Engineer: The target is archaeal elongation factor 1-beta: MAQVIVTLSIMPSSPDDDLDAIEESAKEKIKAFDGELAKSERKPVAFGLKSIELIFTMDEKKGSTDELESEISQIENVNSVSVTDVRRMFG

The starting nanobody, numbered sequentially along its chain, is: EVQLQASGGGLVQAGGSLRLSCAASRSLDDFIVMGWYRQAPGKQRELVANILLAGAIKYPDSVKGRFAISRDNAENTVYLQMNSLKPEDTAVYYCNTIDDEGEDFWGQGTQVTVSS

Backbone model:
Amino acid sequence: MAQVIVTLSIMPSSPDDDLDAIEESAKEKIKAFDGELAKSERKPVAFGLKSIELIFTMDEKKGSTDELESEISQIENVNSVSVTDVRRMFG
Amino acid sequence: EVQLQASGGGLVQAGGSLRLSCAASRSLDDFIVMGWYRQAPGKQRELVANILLAGAIKYPDSVKGRFAISRDNAENTVYLQMNSLKPEDTAVYYCNTIDDEGEDFWGQGTQVTVSS
């Protein structure tokens, strides 16, 4: 049962966007992808603008996160999505 | 620097129960994954249970329904309740944590022996 830990960084379109709504939609996409959320965090990027960082686990056999990134990028008020880290869990 | 101390192993008859404890030297909130692994002689180490910081829990089919992982943040301790034990559960059990930078920490093993 080999798993990987993936870190996503989600950039909203503006400082006024509803981060809670974006975050909840992204968490739903992760769950539909058979990922399991480990941690969520907001990080300041610029004056007033914060990114949403989501750390989740997934089965290594799932392979690419490209489809998940595409689905999250289509969430209202999301400017960009990137994977900033991928690490294997022991096993 | 993280120290994990596992305890609660022992000898038990088949069908019995044991509770393993893993005491961490830091807050459990510092870890994104906490879990238990086991290794029987001549076998590869295998996952028994993990719990994510956000709360999701995973078990392999071999223990699902018999084992339960939990945590007590006030005591910085992760538990593994093992019920309906079988001889094939005999192994050294290790606790493991992973921080948000991906670093692994391992406890000393605790021996579990299940007699038929």
């Amino acid at each position: 049962m080999a798993q990987v830990i993936v870190t996503l960084s989600i950039m909203p379109s503006s400082p006024d966007d509803d981060l809670d709504a974006i975050e909840e939609s992204a968490k739903e996409k992760i769950k539909a992808f058979d990922g399991e959320l480990a941690k969520s965090e907001r990080k300041p990027v610029a004056f007033g603008l914060k990114s949403i960082e989501l750390i989740f686990t997934m089965d290594e056999k799932k392979g690419s996160t490209d489809e998940l990134e595409s689905e999250i990028s289509q969430i209202e008020n999301v400017n960009s999505v990137s994977v900033t880290d991928v690490r294997r869990m022991f096993g | 620097e993280v120290q994990l101390q596992a305890s609660g192993g022992g000898l038990v008859q088949a069908g019995g129960s044991l509770r393993l404890s893993c005491a961490a030297s830091r807050s459990l909130d510092d870890f994104i994954v906490m879990g238990w692994y086991r290794q029987a002689p001549g076998k590869q180490r295998e996952l028994v249970a993990n719990i994510l910081l956000a709360g999701a829990i995973k078990y392999p089919d071999s223990v699902k329904g018999r084992f339960a992982i939990s945590r007590d943040n006030a005591e910085n301790t992760v538990y593994l309740q093992m019920n309906s034990l079988k001889p094939e559960d005999t192994a050294v059990y290790y606790c493991n944590t992973i921080d948000d930078e991906g670093e692994d920490f391992w406890g000393q093993g605790t021996q579990v022996t299940v007699s038929s």

Analyst: Every structure and effect discussed here is a computational prediction, not an experimental measurement.

Engineer: What does L52S/Y59F, in the nanobody's CDR2, do?

Analyst: The predicted effect is strongly negative. In the starting design, binder L52 rests against target E36, A38 and T57, while binder Y59 only grazes target M1. The mutant cannot be placed reliably on the target. Losing leucine's nonpolar bulk against the target's strands is a plausible cause, though the two substitutions are not separated.

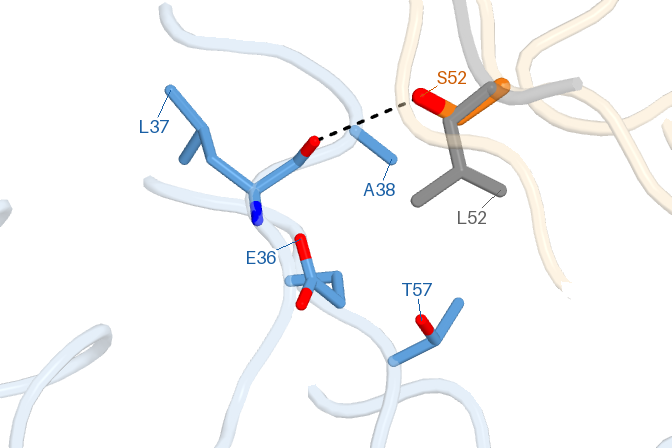
L52S is shown near target E36, A38 and T57, with the old side chain gray, the new one orange and target residues blue. Here and below, any dashes link polar atoms that lie close in one sampled model; a bond that most other predictions lack is treated as absent in the text.

Engineer: How about L52V/A54W in the same loop?

Analyst: Predicted affinity falls sharply, and no dependable binding geometry emerges. Binder A54 normally lies against target L37 and A38, with a hydrogen bond between its backbone and that of A38. Such a close approach may leave no room for tryptophan, while valine shortens the reach of position 52.

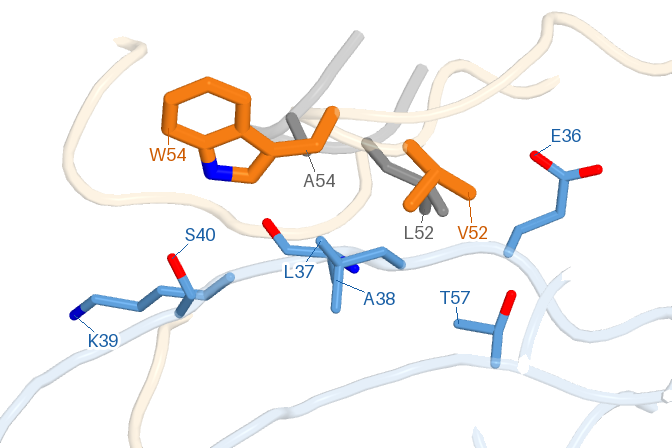
A54W and L52V are shown with target E36, L37, A38 and T57.

Engineer: What happens with K58N/I98L, spanning CDR2 and CDR3?

Analyst: It is predicted to be deleterious. Binder K58 lies against target M1 and Q3, and asparagine trades those contacts for a hydrogen bond to target E36. Binder I98 touches target I5 and M89, whereas leucine keeps only I5. The new polar contact apparently does not repay the lost packing, but either substitution could be responsible.

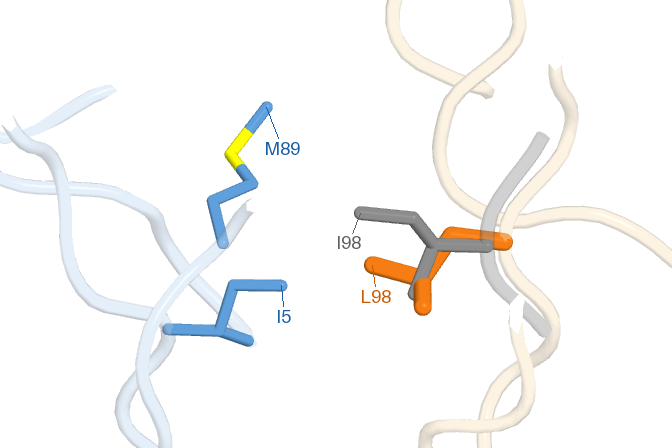
I98L is shown beside target I5 and M89.

Engineer: And Y59L/E101K?

Analyst: That pair is predicted to be neutral, so the starting design remains the current lead. Position 59 gives up only a marginal contact with target M1. Position 101 hydrogen-bonds to target R87 through its backbone both before and after, which may explain why reversing the side chain's charge matters little.

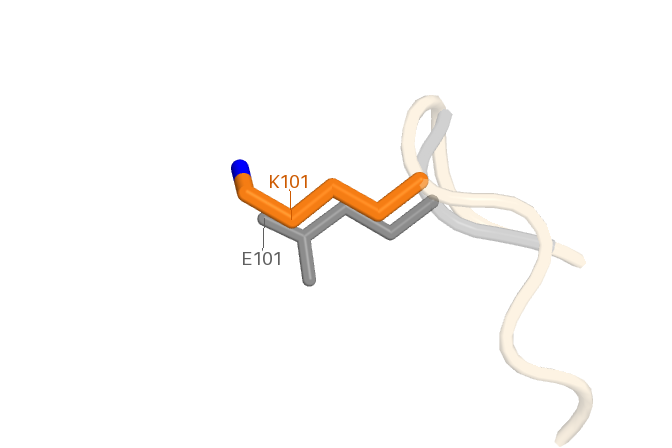
E101K is shown with no target residue near enough to be drawn.

Engineer: What comes of A56N/D100L?

Analyst: It is predicted to be severely damaging. In the current lead, A56 in CDR2 sits against target E36, and D100 in CDR3 forms a salt bridge with target K39. Leucine cannot supply that charge pairing, and asparagine may crowd a spot suited to alanine. The mutant has no trustworthy modelled arrangement to check either idea against.

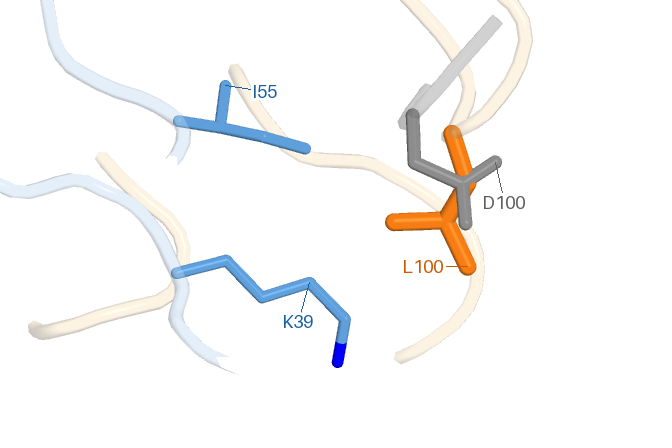
D100L is shown near target K39 and I55.

Engineer: How does L52G/I98L compare?

Analyst: Predicted affinity drops steeply, and the nanobody's placement is uncertain. Glycine removes the whole side chain that covers target E36, A38 and T57 and makes the loop more flexible. Leucine changes the branching beside target I5 and M89. All three mutants that shrink L52 fare badly, suggesting its bulk matters, although each carries another substitution.

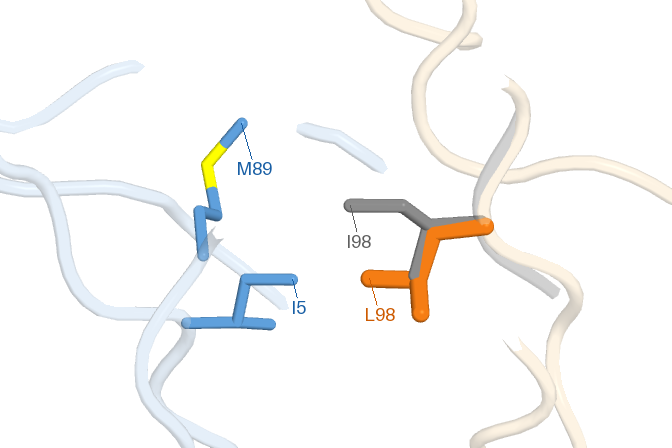
I98L is shown by target I5 and M89, with the mutant laid onto the earlier design's pose.

Engineer: What about L53Y/D100E?

Analyst: It is predicted to be tolerated, without a gain, and is not carried forward. Glutamate preserves the salt bridge to target K39 but brings its negative charge near target E41. Binder Y53 lies against K39 as leucine does and adds a backbone hydrogen bond with target A38. Binder D29 also gains a backbone hydrogen bond to K39. The added bonds and the repulsion may offset each other.

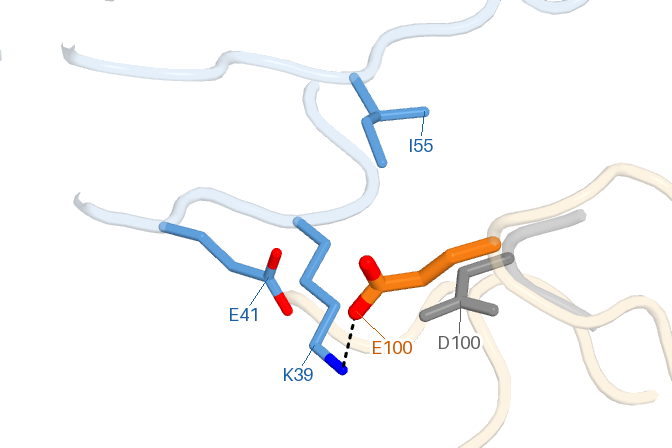
D100E is shown with target K39, E41 and I55.

Engineer: What is the prediction for A54I/A56E?

Analyst: The predicted effect is very negative, with no well-defined complex. Both alanines normally sit close against the target strand running from E36 to A38. Isoleucine adds branched bulk where the backbones meet, and glutamate would put an acid beside target E36, so crowding and repulsion are both plausible.

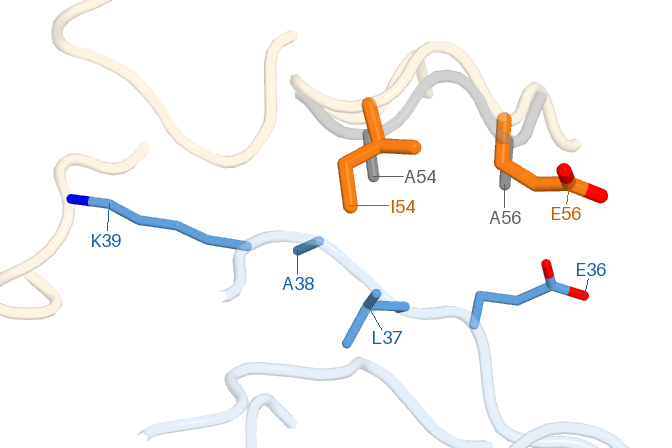
A54I and A56E are shown along target E36, L37, A38 and K39.

Engineer: How does N50Y/G102R, in CDR2 and CDR3, fare?

Analyst: Predicted affinity rises, and this mutant becomes the current lead. Binder N50 hardly reaches target Q3 and M89, whereas tyrosine lies against both and hydrogen-bonds to Q3. Binder G102 only brushes target R87. Arginine there forms a salt bridge with target D85, hydrogen-bonds to T7, rests against I55 and R87, and makes a backbone hydrogen bond to R87. Binder D104 also gains a salt bridge with R87. Both larger side chains appear to fill underused space, with arginine's long stem and charged tip suiting a partly nonpolar, partly acidic patch. The credit belongs to the pair.

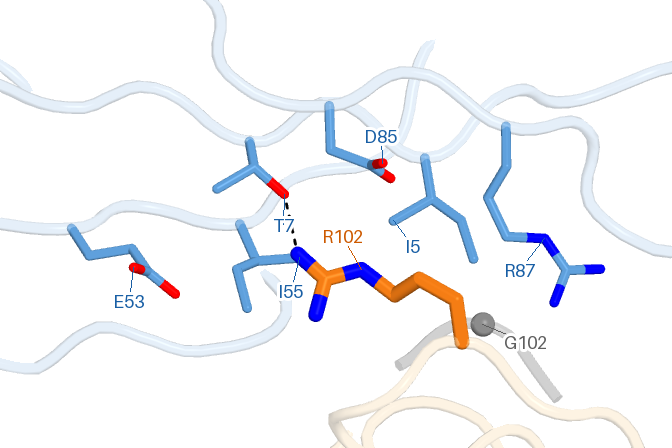
G102R is shown among target T7, I55, D85 and R87.

Engineer: On that background, what does L53W/I98F do?

Analyst: Predicted affinity is about unchanged, so the current lead stays. Binder W53 keeps the contact with target K39, and the backbone bonds seen with Y53 reappear. Binder I98 now touches target I5, R87 and M89, and phenylalanine retains the first two. Meanwhile binder Y50 loses target Q3, and binder I32 loses target I5. Gains and losses may balance, and losing M89 at position 98 is evidently not always costly.

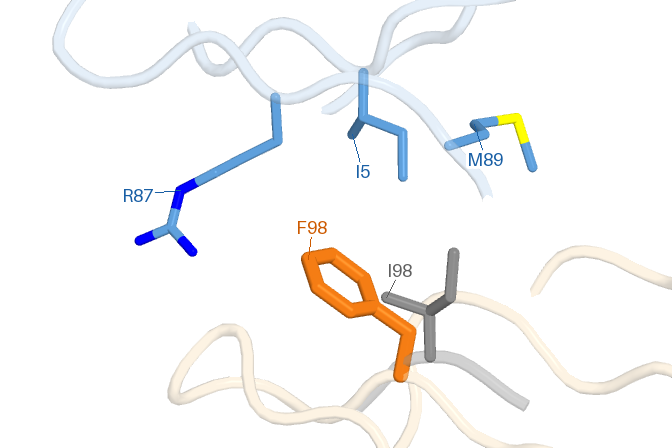
I98F is shown beside target I5, R87 and M89.

Engineer: And A54V/R102Y?

Analyst: That is predicted to be highly deleterious, leaving no credible placement on the target. Tyrosine cannot reproduce the salt bridge from binder R102 to target D85. Valine may also obstruct the close backbone approach between binder position 54 and target A38.

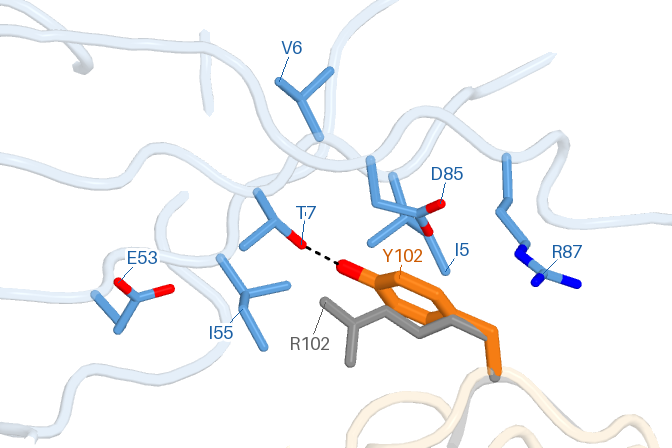
R102Y is shown with target T7, I55, D85 and R87.

Engineer: What follows from Y50S/R102G?

Analyst: The predicted effect is negative. Serine makes no steady contact where tyrosine reaches target Q3 and M89. Glycine gives up arginine's network and merely skims target R87. Binder E101 regains its backbone bond to R87, but binder D104 loses its salt bridge. This supports the value of larger side chains at 50 and 102 without separating their contributions.

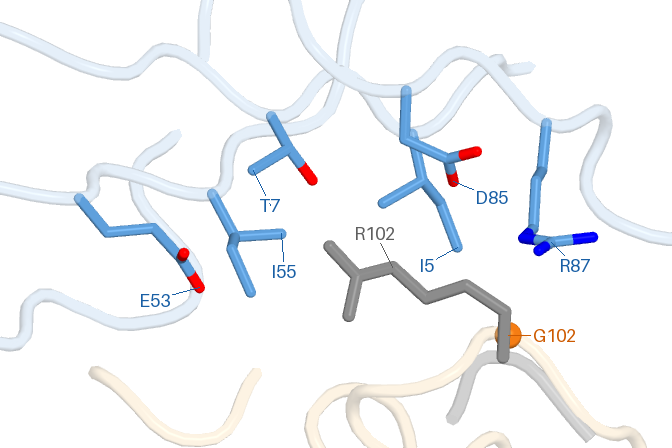
R102G is shown near target T7, I55, D85 and R87.

Engineer: How about L53I/D100F?

Analyst: Predicted affinity falls a long way. Phenylalanine lies against target K39 and I55 but cannot form the salt bridge. Position 53 shifts its contact from K39 to target A38, binder I32 loses K39, and binder A54 loses target L37. Nonpolar contact seems a poor replacement for pairing with the lysine's charge, though L53I may contribute.

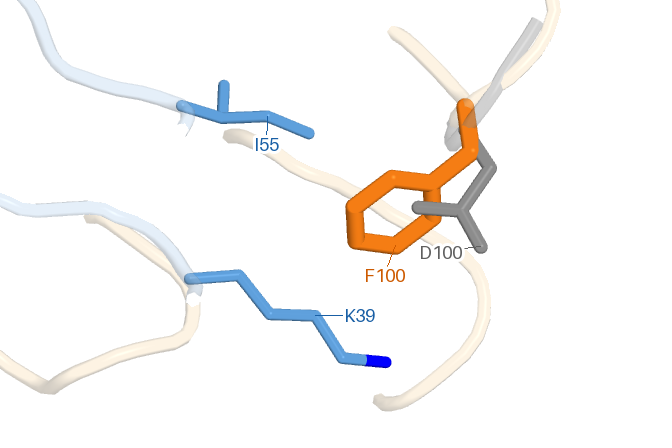
D100F is shown beside target K39 and I55.

Engineer: What does L53M/D100Y give at those positions?

Analyst: A large predicted loss of affinity. Methionine keeps the contact with target K39, and binder positions 53 and 29 gain the backbone bonds seen in the tolerated Y53 and W53 mutants. Binder Y100, however, scarcely meets target K39 and E41. Binder Y50 also loses target Q3, and binder P60 loses target M1. The missing acid at 100 is the likelier cause.

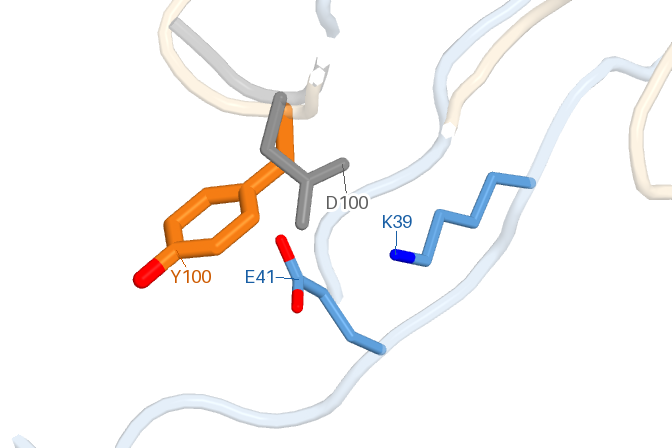
D100Y is shown with target K39 and E41.

Engineer: What happens with A54I/A56L?

Analyst: It is predicted to be very damaging, and the complex has no reliable geometry. Both replacements are uncharged, so repulsion from target E36 cannot explain this result. Excess bulk against target E36, L37 and A38 would account for both this mutant and A54I/A56E.

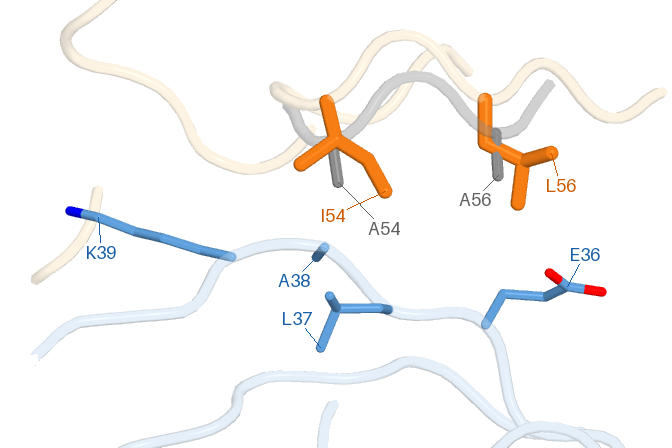
A54I and A56L are shown along target E36, L37, A38 and K39.

Engineer: And A56D/I98L?

Analyst: The predicted effect is strongly negative. Aspartate replaces alanine's simple contact with a negative charge close to target E36, which probably repels it. Leucine at 98 keeps target I5 but loses R87 and M89. Binder Y50 also stops lying against target Q3, and the salt bridge from binder D104 to R87 disappears, so the loss may have several sources.

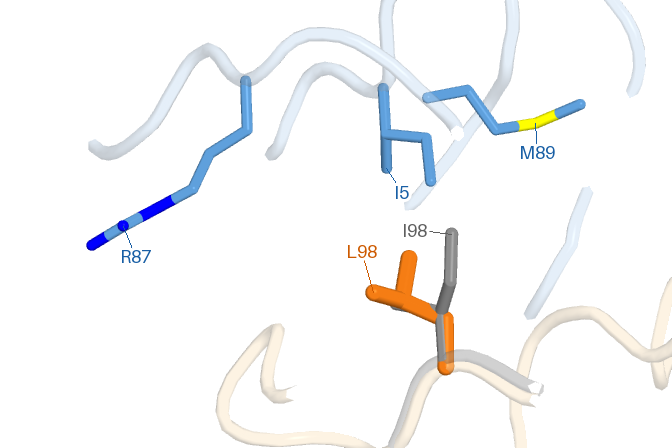
I98L is shown with target I5, R87 and M89.

Engineer: What is predicted for D100F/R102G, both in CDR3?

Analyst: Predicted affinity declines sharply, and the nanobody finds no convincing position. The pair removes the side chains that form salt bridges with target K39 and D85. Losing both charged anchors could leave the loop poorly held.

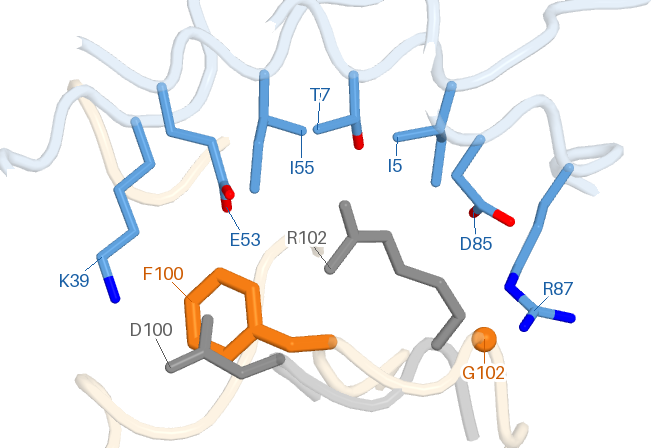
R102G and D100F are shown among target T7, K39, I55, D85 and R87.

Engineer: How does I32N/A54T, in CDR1 and CDR2, turn out?

Analyst: It is predicted to be highly deleterious. Asparagine at 32 keeps target K39 but loses the nonpolar contact with target I5. Threonine still touches target L37 and A38, but a hydrogen bond to the L37 backbone replaces the backbone pairing with A38. Binder Y50 gains contacts with target T57. These exchanges do not clearly explain so large a loss, although every mutant that enlarges A54 fares badly.

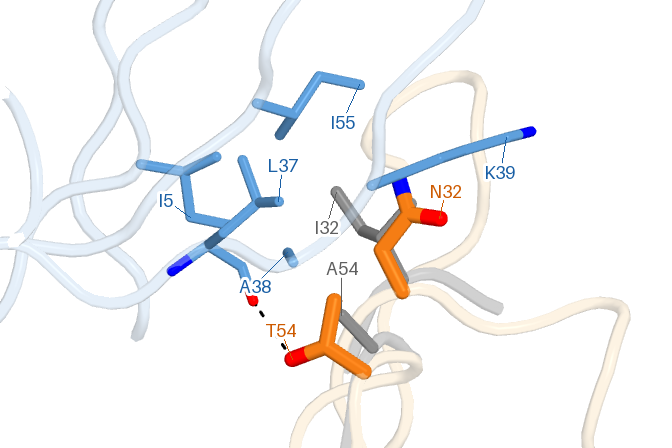
A54T and I32N are shown with target I5, L37, A38 and K39.

Engineer: What about Y50F/L53Y in CDR2?

Analyst: It is predicted to be beneficial and becomes the current lead. Phenylalanine loses the hydrogen bond to target Q3 but still lies against Q3 and M89, suggesting that the ring matters more than the hydroxyl. Binder Y53 keeps target K39 and adds a backbone bond with target A38. Binder D29 gains its backbone bond to K39, while binder P60 loses target M1. L53Y is neutral alongside D100E, so the gain cannot be assigned to either substitution alone.

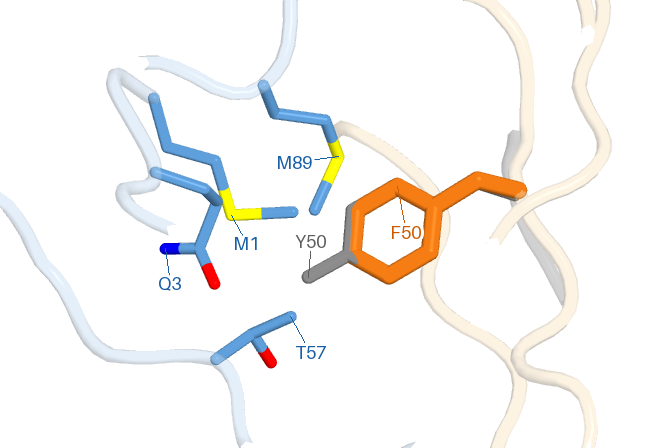
Y50F is shown near target M1, Q3, T57 and M89.

Engineer: Which design is best overall?

Analyst: The one carrying N50F/L53Y/G102R relative to the start. Its predicted affinity is higher than the starting design's, and its interface is modelled with confidence. Its sequence is: EVQLQASGGGLVQAGGSLRLSCAASRSLDDFIVMGWYRQAPGKQRELVAFILYAGAIKYPDSVKGRFAISRDNAENTVYLQMNSLKPEDTAVYYCNTIDDEREDFWGQGTQVTVSS

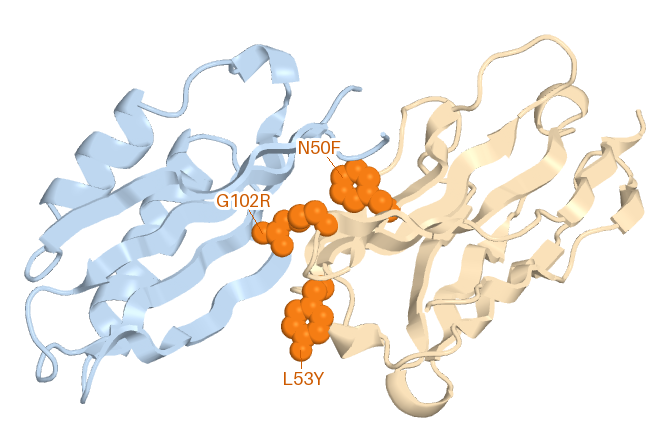
The whole final complex is shown with the target pale blue, the binder pale orange and side chains that differ from the start as orange spheres.

Engineer: What does this target want from a binder?

Analyst: The predictions favor a CDR2 that fits closely along target E36 to K39, with leucine's bulk at 52, small alanines at 54 and 56, and backbone hydrogen bonds to target A38. Position 53 accepts a large aromatic residue, and an aromatic ring at 50 covers target Q3 and M89. In CDR3, they favor an acid at 100 for target K39 and arginine at 102 for target T7, D85 and R87, supported by binder D104. Isoleucine suits position 98, with phenylalanine tolerated. The nanobody's framework residues Y37, R45 and W106 lie against target F90, though no mutant tests them.

The predictions disfavor shrinking L52, enlarging A54 or A56, placing an acid beside target E36, using leucine at 98, and removing the charges at 100 or 102. Because the substitutions all come in pairs, these preferences for individual positions remain inferences.